The target was a cupin with the sequence: MLNCTRIYADDQGAARFEDIRIPMTPEEPGPETLSVSEVFGASGLIFARAVAGGGHPDQPEPRRALGIVLAGSSEISASGETRTFTTGDILLIEDTEGVGHSSRTADGFLVALAILDPPR

The starting binder was a nanobody, numbered sequentially along its chain: QVQLQESGGGLVQAGGSLRLSCAASERIKNVKNEGWYRQAPGKEREFVATIYDSGRTYYADSVKGRFTISRDNAKNTVYLQMNSLKPEDTAVYYCAAMAARPLFLGSYWGQGTQVTVSS

Backbone model:
């Protein structure tokens, strides 16, 4: 299982966090086999960097994205809750409506963002 | 390059009204939402209001019921009607547009307009 934090907009437009797990399935039986997730369909990949003190005010994401923190850390706030994300953390960013979430980094961060296909 | 230009700021007495305008120099393709933000001296830029391509609107709790966002697509212009202004509304007001591509790098920002509310 791979831990992931989801950000979504509730029915009132407020951004919320949800803890989810991405299933990881062994390719073959045995303790040393490769385990893989389901395929995530994506139309693109971008990299985003913020310098120390950088971030953004409450903004939605225009498209669903899967974020992977590559370096540094960021504090993300949604509806008064703040969480810290650092290297190796995975975010499923789905607040494509509403007020959105904010972020701030004290020391800078780098993230890869896969732009996900719309859900079925 | 697309430029956003705010206008309509100024000095107003508490309880008064102002209407801010944000004109785009040209149509922005694939705009998802447009909005207003504000930044008071020594504070972080904060969300005020947004309007989506669907016409749905969302407001910060501090301005709900007093401010109204609207859009004139024929003029590429977004408005913020600010009623019942309070001294704590004093800030530089910025307009922003979020385009669907690229994801967050599609944000366009204006240079800001000062709103000062005197008691």
């Amino acid at each position: 299982m791979l831990n992931c934090t989801r950000i979504y907009a509730d029915d009132q437009g407020a951004a919320r966090f949800e803890d989810i797990r991405i299933p990881m399935t062994p390719e073959e039986p045995g303790p040393e086999t490769l385990s893989v997730s389901e395929v995530f369909g994506a139309s693109g990949l971008i990299f985003a960097r913020a310098v120390a003190g950088g971030g953004h005010p409450d903004q939605p994401e225009p498209r669903r994205a899967l974020g992977i923190v590559l370096a540094g850390s960021s504090e993300i706030s949604a509806s008064g809750e703040t969480r810290t994300f650092t290297t190796g953390d995975i975010l499923l960013i789905e607040d494509t409506e509403g007020v959105g979430h904010s972020s701030r980094t004290a020391d800078g961060f780098l993230v890869a963002l896969a732009i996900l296909d719309p859900p079925r | 390059q697309v430029q956003l230009q705010e206008s309509g700021g100024g000095l107003v007495q508490a309880g008064g009204s102002l209407r801010l305008s944000c004109a785009a120099s040209e149509r922005i393709k694939n705009v998802k939402n447009e909005g207003w933000y504000r930044q008071a001296p020594g504070k972080e830029r904060e969300f005020v209001a947004t309007i989506y391509d669907s016409g749905r609107t969302y407001y910060a709790d501090s301005v709900k019921g007093r401010f109204t966002i609207s859009r004139d697509n024929a003029k590429n212009t977004v408005y913020l009607q600010m009623n019942s202004l309070k001294p704590e509304d004093t800030a530089v007001y910025y307009c922003a547009a979020m385009a669907a591509r690229p994801l967050f790098l599609g944000s366009y920002w204006g240079q800001g307009t000062q709103v000062t509310v005197s008691s």

All structures and binding outcomes here were predicted by computation, and none was measured.

The first mutant carried p.Leu103Tyr and p.Phe104Trp in CDR3, where Leu103 had grazed target Ile46 and Phe104 had packed against it. It was predicted to bind better and became the template, the design on which further mutations were made. Tyr103 now rested on that strand residue, while Trp104 only brushed target Pro62. An aromatic ring at 103 may have covered the hydrophobic isoleucine more fully, although the two mutations were not separated.

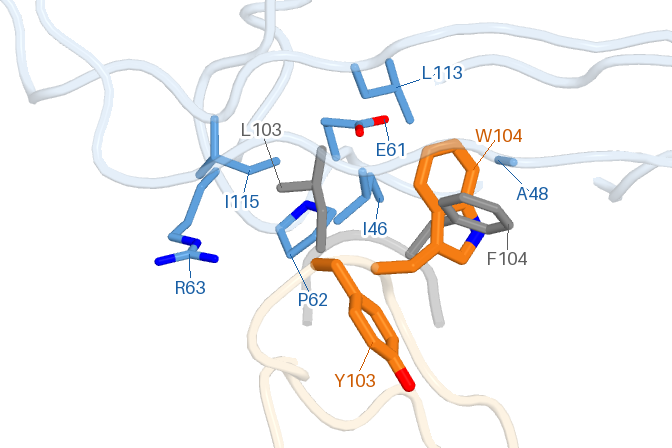
Binder p.Leu103Tyr and p.Phe104Trp near target Ile46 and Pro62, with old side chains gray, new ones orange and target residues blue. In every panel, a dashed line is a polar contact in that particular model; some don't hold up in repeat predictions, and the text doesn't count them.

Next, p.Asn33Arg, p.Tyr52Thr and p.Leu105Gly altered all three CDRs. Asn33 had skimmed target Pro60, and Leu105 had lain against target Gln59, Pro60 and Pro62. Tyr52 had contacted target Pro60, Glu97 and Gly98, hydrogen-bonding to the Gly98 backbone. A large loss was predicted. No reliable pose emerged, perhaps because the shorter residues at 52 and 105 withdrew packing from two target loops at once.

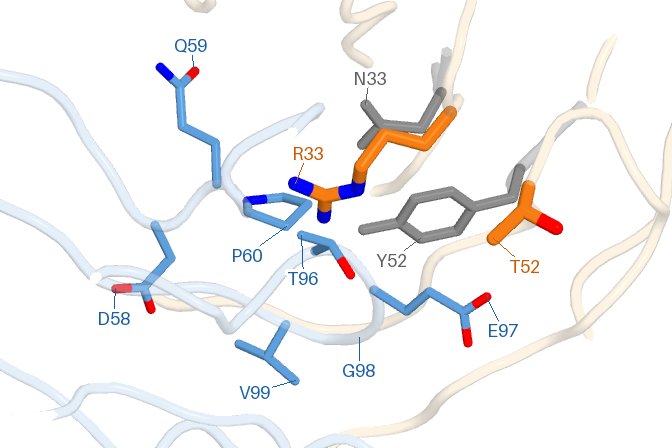
Binder p.Tyr52Thr and p.Asn33Arg near target Pro60, Glu97 and Gly98.

A related mutant combined p.Asn33Arg and p.Leu105Gly with p.Tyr52Ser, altering the same contacts. It too was predicted to bind far worse and could not be placed with confidence. Serine and threonine both retain a hydroxyl, but neither has the reach or flat surface of tyrosine.

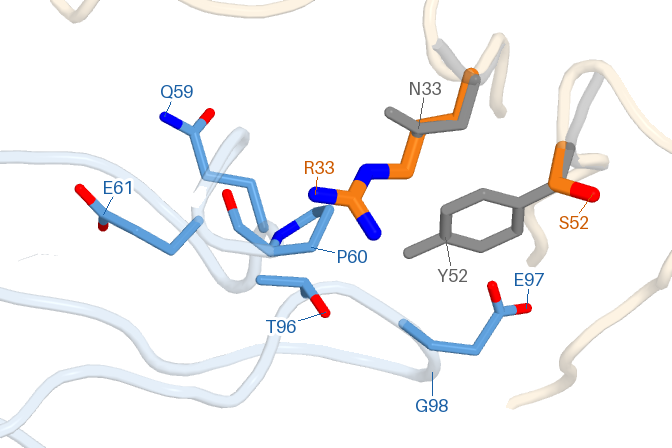
Binder p.Tyr52Ser and p.Asn33Arg overlaid on the template pose, near target Pro60 and Gly98.

The mutations p.Asn33Tyr, p.Thr50Gln and p.Tyr103Phe replaced residues that had, respectively, grazed target Pro60, grazed target Gly98 and packed against target Ile46. Together they were predicted to be strongly deleterious. The binding mode was uncertain; larger side chains at 33 and 50 may have crowded the target loops, though a role for the lost hydroxyl at 103 could not be excluded.

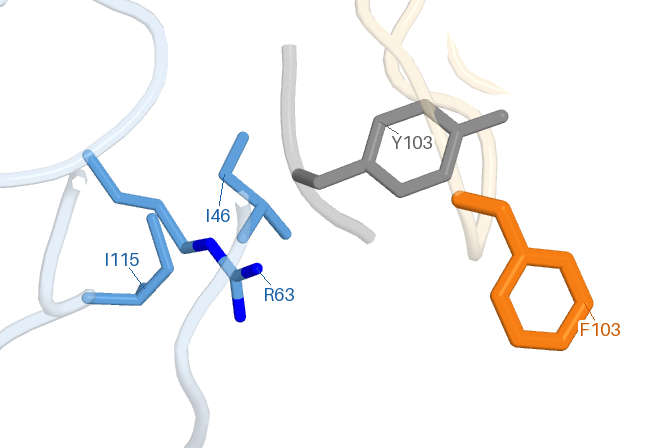
Binder p.Tyr103Phe overlaid on the template pose, near target Ile46, Arg63 and Ile115.

In CDR3, p.Met98His was paired with p.Leu105Gly. Both original residues had contacted target Gln59, and Leu105 also reached target Pro60 and Pro62. This mutant was expected to be a weaker binder. His98 preserved the glutamine contact but Gly105 made no lasting contact, suggesting that the cost lay in removing leucine's packing without replacing it.

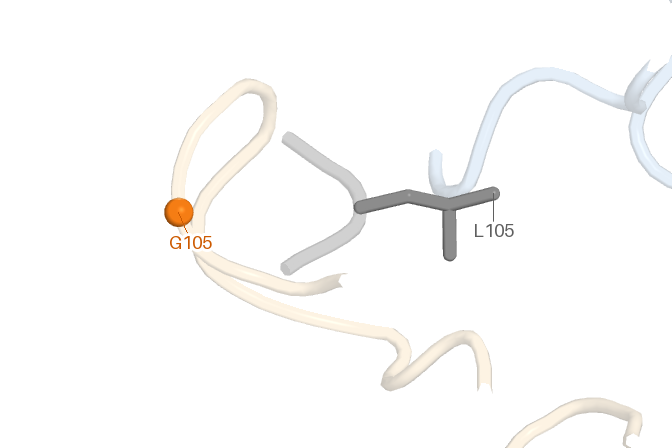
Binder p.Leu105Gly, with the template overlaid on the new pose and no target residue close enough to draw.

Another pair comprised p.Lys32Ser in CDR1 and p.Met98Asn. Lys32 had lain along target Pro60 and Pro62 and hydrogen-bonded to the target Thr96 backbone, while Met98 had met target Gln59. The pair was predicted to be roughly neutral and was not retained. Ser32 still touched Pro62, Asn98 hydrogen-bonded to Gln59, and binder Arg56 gained a salt bridge with target Glu97. These polar contacts may have offset packing lost by binder Phe47, Tyr52 and Leu105.

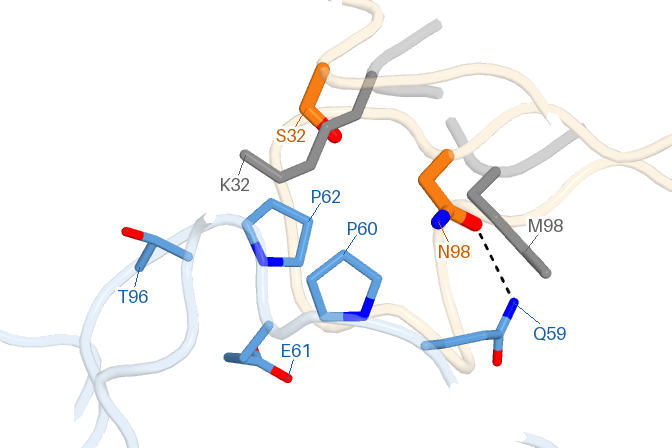
Binder p.Lys32Ser and p.Met98Asn near target Gln59, Pro62 and Thr96.

With p.Met98Gly and p.Pro102Arg, the changes fell on the methionine beside target Gln59 and a proline whose backbone had hydrogen-bonded to target Arg63. They were predicted to destabilize the complex greatly. No dependable pose was obtained. Both could have loosened CDR3, and the new arginine might have repelled Arg63.

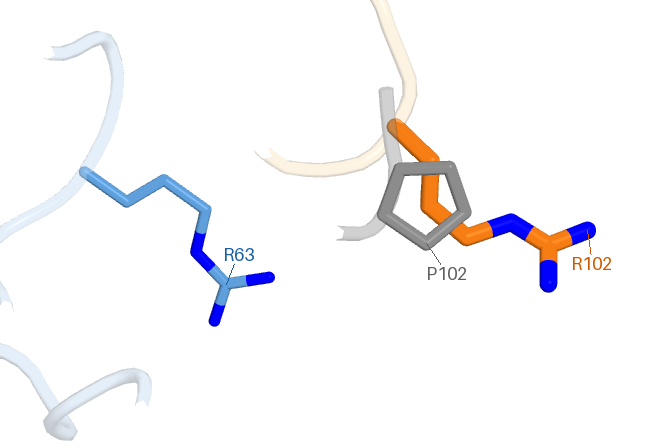
Binder p.Pro102Arg near target Arg63.

The next mutant contained p.Tyr52His, p.Tyr58Asn and p.Trp104Ile. In CDR2, Tyr58 had covered target Gln12, Gly13, Glu97 and Gly98 and hydrogen-bonded to Glu97, sharing that loop with Tyr52. Trp104 had only skimmed target Pro62. Binding was predicted to be far worse. New contacts could not be assigned, but removing both tyrosines plausibly cost the broad rings that suit exposed backbone around glycines.

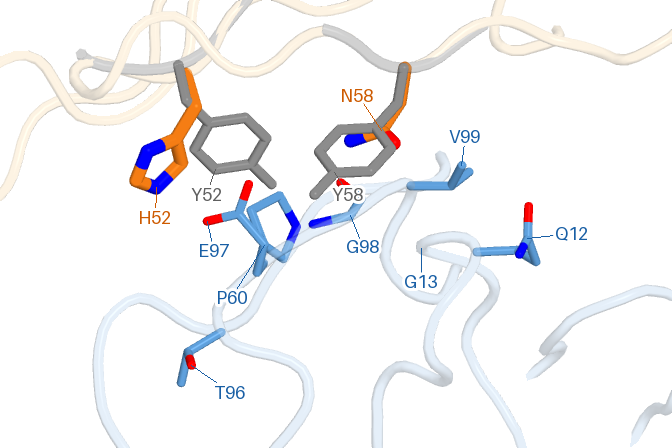
Binder p.Tyr58Asn and p.Tyr52His overlaid on the template pose, near target Gly13, Glu97 and Gly98.

The mutation p.Tyr58Val, at the same contact with target Gly13 and Glu97, was combined with p.Arg101Tyr, at a CDR3 position lacking a steady partner. The result was a large predicted loss, with no convincing pose. Valine offers neither a ring nor a hydroxyl, which may explain the loss, although the change at 101 could have contributed.

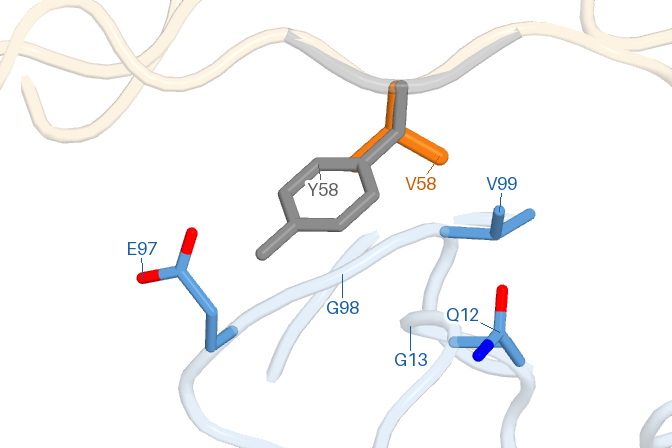
Binder p.Tyr58Val overlaid on the template pose, near target Gln12, Gly13 and Glu97.

Three mutations, p.Lys32Glu, p.Tyr58Gln and p.Met98Ser, then replaced the hydrogen-bond partners of target Thr96 and Glu97 and a packing partner of target Gln59. The mutant was expected to be a much weaker binder. Its placement was unresolved; besides the missing ring at 58, a new negative charge near the target's acidic loops may have been unfavorable.

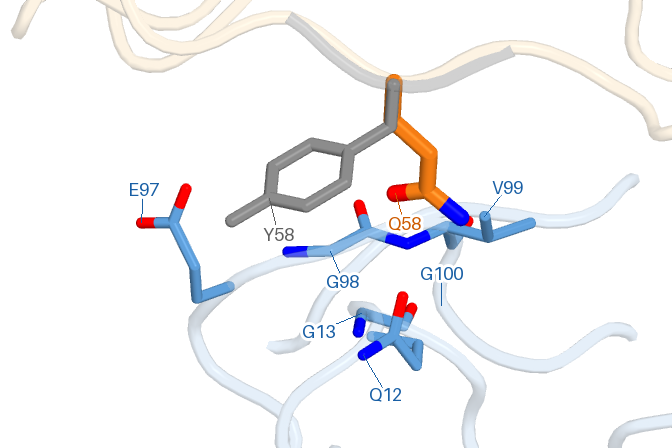
Binder p.Tyr58Gln overlaid on the template pose, near target Gly13, Glu97 and Gly98.

A further mutant combined p.Thr50His, p.Tyr52Asn and p.Tyr103Val. Thr50 had lightly touched target Gly98, Tyr52 had bridged target Pro60 and Gly98, and Tyr103 had covered target Ile46. It was predicted to bind worse. In a shifted pose, His50 took over the Pro60 packing and Gly98 backbone bond, Asn52 hydrogen-bonded to target Glu97, and Val103 merely brushed target Glu61. These contacts apparently did not repay the loss of aromatic packing and of the bond from binder Lys32 to target Thr96.

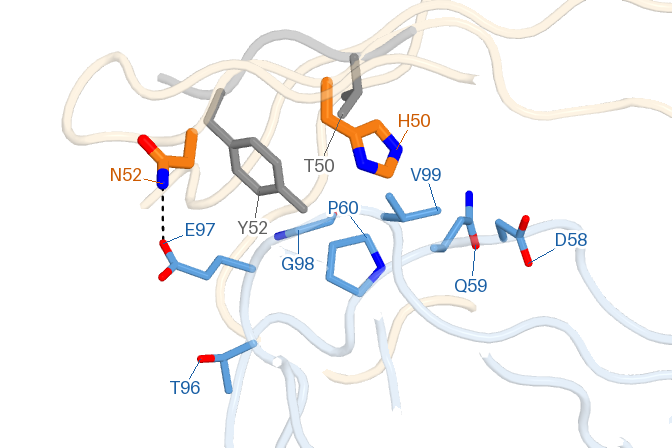
Binder p.Tyr52Asn and p.Thr50His near target Pro60, Glu97 and Gly98.

Of the residues replaced by p.Asp53Gly, p.Met98His and p.Ala99Val, only Met98 had a steady partner, target Gln59. The combination was predicted to be beneficial and became the template. His98 kept that partner, and binder Gly53 and Val99 made no persistent contacts, so the interface did not explain the gain. An effect on the binder's own loop conformations was possible.

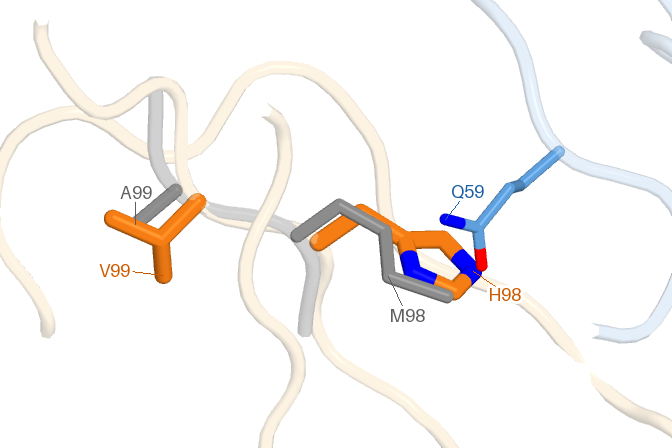
Binder p.Met98His and p.Ala99Val near target Gln59.

On this template, CDR3 received p.Ala100Val, p.Arg101Gly and p.Leu105Gly. Ala100 had grazed target Pro62, Arg101 had no stable contact, and Leu105 had spanned target Gln59, Pro60 and Pro62. The set was predicted to stabilize the complex and was carried forward. Val100 packed against target Pro62 and Arg63, and the backbones of Gly101 and Tyr103 hydrogen-bonded to Arg63. Trp104 replaced Tyr103 on target Ile46 and also settled against Pro62, which Gly105 scarcely reached. The glycines may have let the loop refit, compensating for the missing leucine in a way the earlier p.Leu105Gly mutants had not.

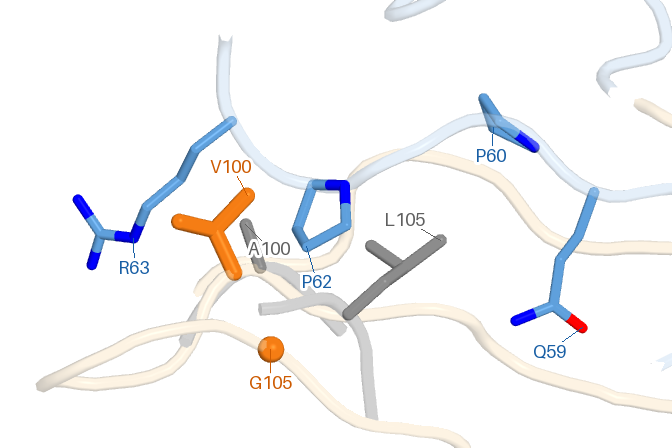
Binder p.Leu105Gly and p.Ala100Val near target Gln59, Pro60, Pro62 and Arg63.

In CDR2, p.Arg56Phe and p.Tyr58Glu changed two neighbors of target Glu97, the first a glancing contact and the second a packed, hydrogen-bonded one. Far worse binding was predicted, and no trustworthy pose was found. Glutamate at 58 probably sacrificed ring packing while bringing like charges together.

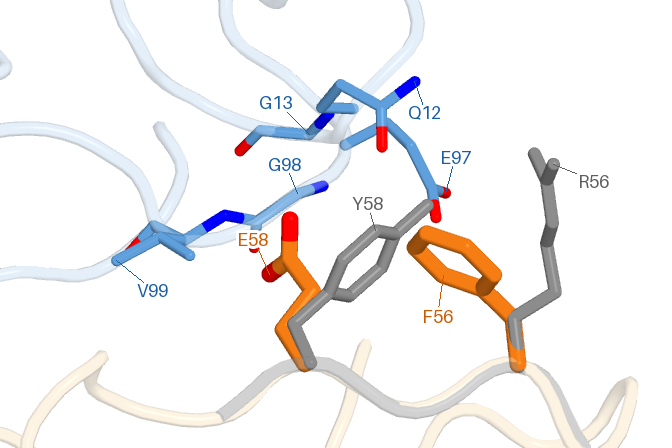
Binder p.Tyr58Glu and p.Arg56Phe overlaid on the template pose, near target Gly13 and Glu97.

The mutations p.Lys32Asn, p.Tyr52His and p.Arg56Asn replaced the residues bonded to the backbone of target Thr96 and Gly98, along with the arginine skimming target Glu97. They were predicted to be deleterious. Both backbone bonds survived, and His52 and Asn56 added hydrogen bonds to Glu97. However, neither Asn32 nor His52 packed against target Pro60, and Trp104 lost its hold on target Pro62 and Arg63. Extra polar bonds seemed a poor exchange for that packing.

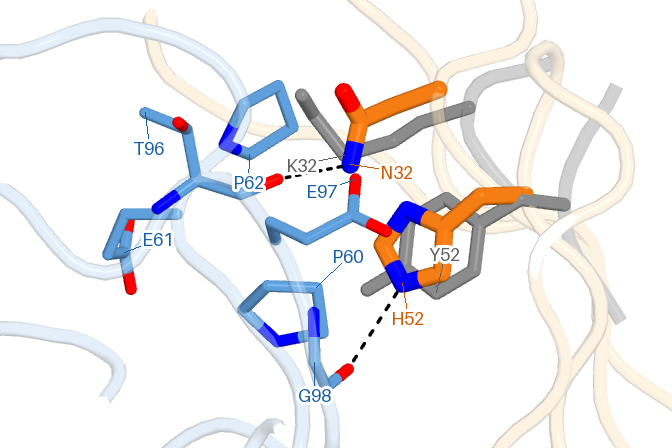
Binder p.Tyr52His and p.Lys32Asn near target Pro60, Thr96, Glu97 and Gly98.

Next came p.Tyr52Thr and p.Arg56His, at the ring spanning target Pro60, Glu97 and Gly98 and the arginine at the edge of Glu97. The predicted loss was large. His56 remained a marginal contact, whereas Thr52 kept only Glu97, which binder Tyr58 no longer packed against. Threonine was probably too short to bridge the two loops or bond to the Gly98 backbone.

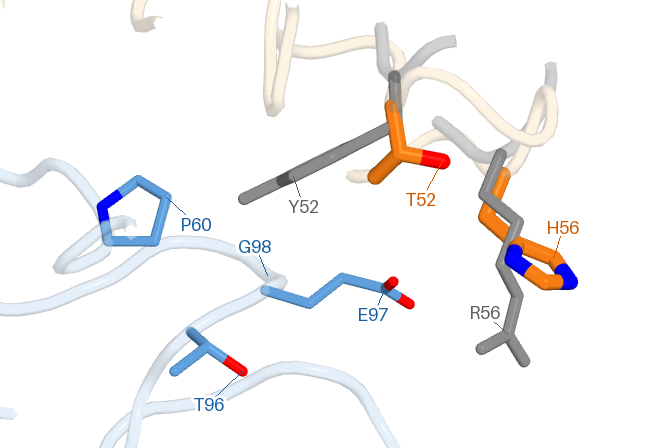
Binder p.Tyr52Thr and p.Arg56His near target Pro60, Glu97 and Gly98.

The same p.Tyr52Thr mutation was also combined with p.Val99Gln and p.Ser107Thr, at CDR3 residues that had only brushed target Pro62 and Gln59, respectively. This mutant was expected to be a far weaker binder. Its contacts could not be modelled reliably, though removal of the bridging tyrosine was again a likely contributor.

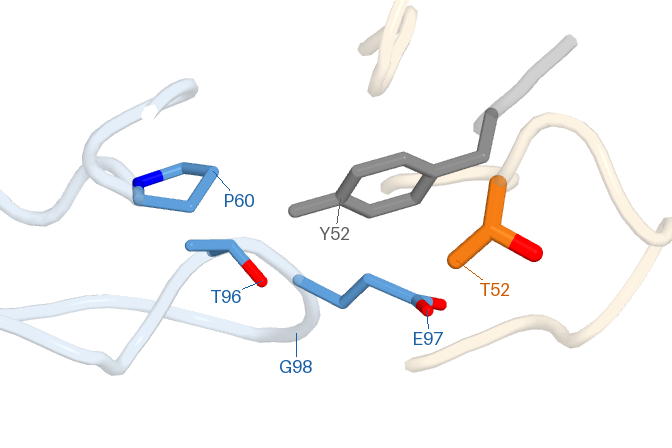
Binder p.Tyr52Thr near target Pro60, Thr96, Glu97 and Gly98.

In another mutant, p.Thr50Leu, p.Tyr52Arg and p.Pro102Gln altered that tyrosine bridge and two faint contacts, Thr50 with target Gly98 and Pro102 with target Arg63. Marked destabilization was predicted, without a well-defined pose. Although arginine could in principle pair with target Glu97, its flexible chain may have been no substitute for the ring.

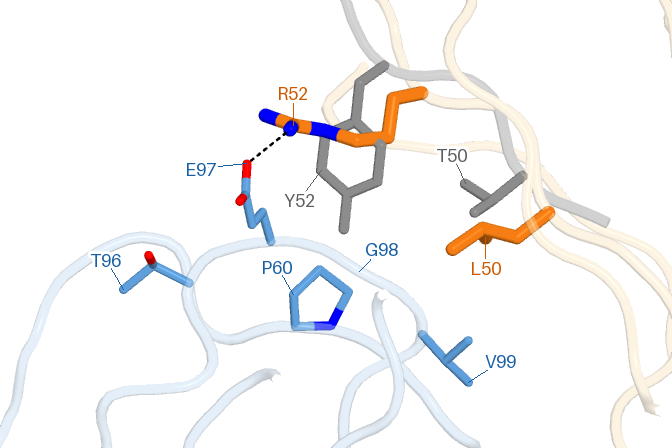
Binder p.Tyr52Arg and p.Thr50Leu near target Pro60, Glu97 and Gly98.

The pair p.Val100Ala and p.Trp104Phe restored two starting residues. Val100 had contacted target Pro62 and Arg63. Trp104 had nestled among target Ile46, Pro62, Arg63, Ala65 and Leu113, its backbone hydrogen-bonded to Arg63. The reversions were predicted to be strongly deleterious. Ala100 only grazed Pro62, and Phe104 touched target Ile46, Pro62 and Ile115. The smaller side chains apparently filled this largely hydrophobic site less well, and neither engaged Arg63.

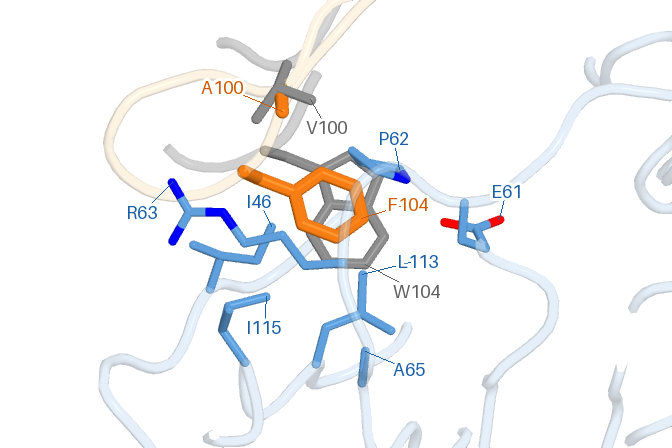
Binder p.Trp104Phe and p.Val100Ala near target Ile46, Pro62, Arg63, Ala65 and Leu113.

The best design overall carried p.Asp53Gly, p.Met98His, p.Ala99Val, p.Ala100Val, p.Arg101Gly, p.Leu103Tyr, p.Phe104Trp and p.Leu105Gly. It was predicted to bind far better than the starting nanobody, with a confidently modelled interface.

Its sequence was: QVQLQESGGGLVQAGGSLRLSCAASERIKNVKNEGWYRQAPGKEREFVATIYGSGRTYYADSVKGRFTISRDNAKNTVYLQMNSLKPEDTAVYYCAAHVVGPYWGGSYWGQGTQVTVSS

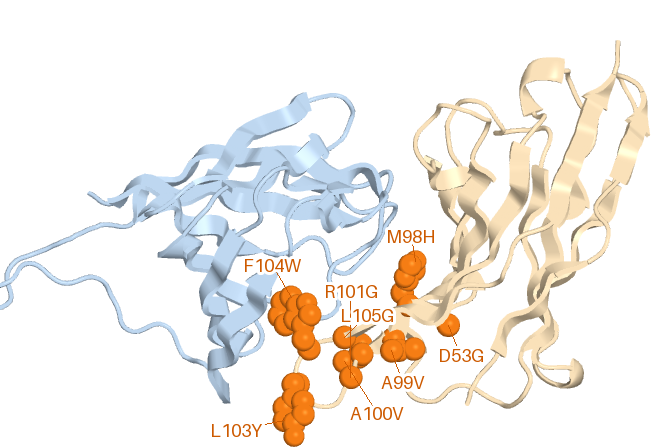
The final complex, with the target pale blue, the binder pale orange and side chains differing from the start as orange spheres.

The predictions favored a binder that laid tyrosines at 52 and 58 across the target's Glu97–Gly98 loop, linking it to target Pro60 and to Gln12–Gly13 through ring packing and hydrogen bonds. In CDR3, they favored a large aromatic, Trp104, against target Ile46, Ala65 and Leu113, a branched hydrophobic Val100 against target Pro62, and a loop whose backbone could hydrogen-bond to target Arg63. Binder Lys32 and His98 supported the interface along target Gln59–Pro62, though a serine and asparagine pair was tolerated there. Framework contacts were present but never varied: Tyr37 and Trp109 with target Pro57, Phe47 with target Val99, and a salt bridge from Glu44 to target Arg104.

The predictions disfavored every mutant that replaced either CDR2 tyrosine, including those adding acidic residues or trading packing for extra hydrogen bonds. They also disfavored shrinking binder positions 100 and 104 together, and accepted glycine at 105 only alongside new CDR3 contacts. Because every mutant carried several mutations, these preferences were firmer for combinations than for any single residue.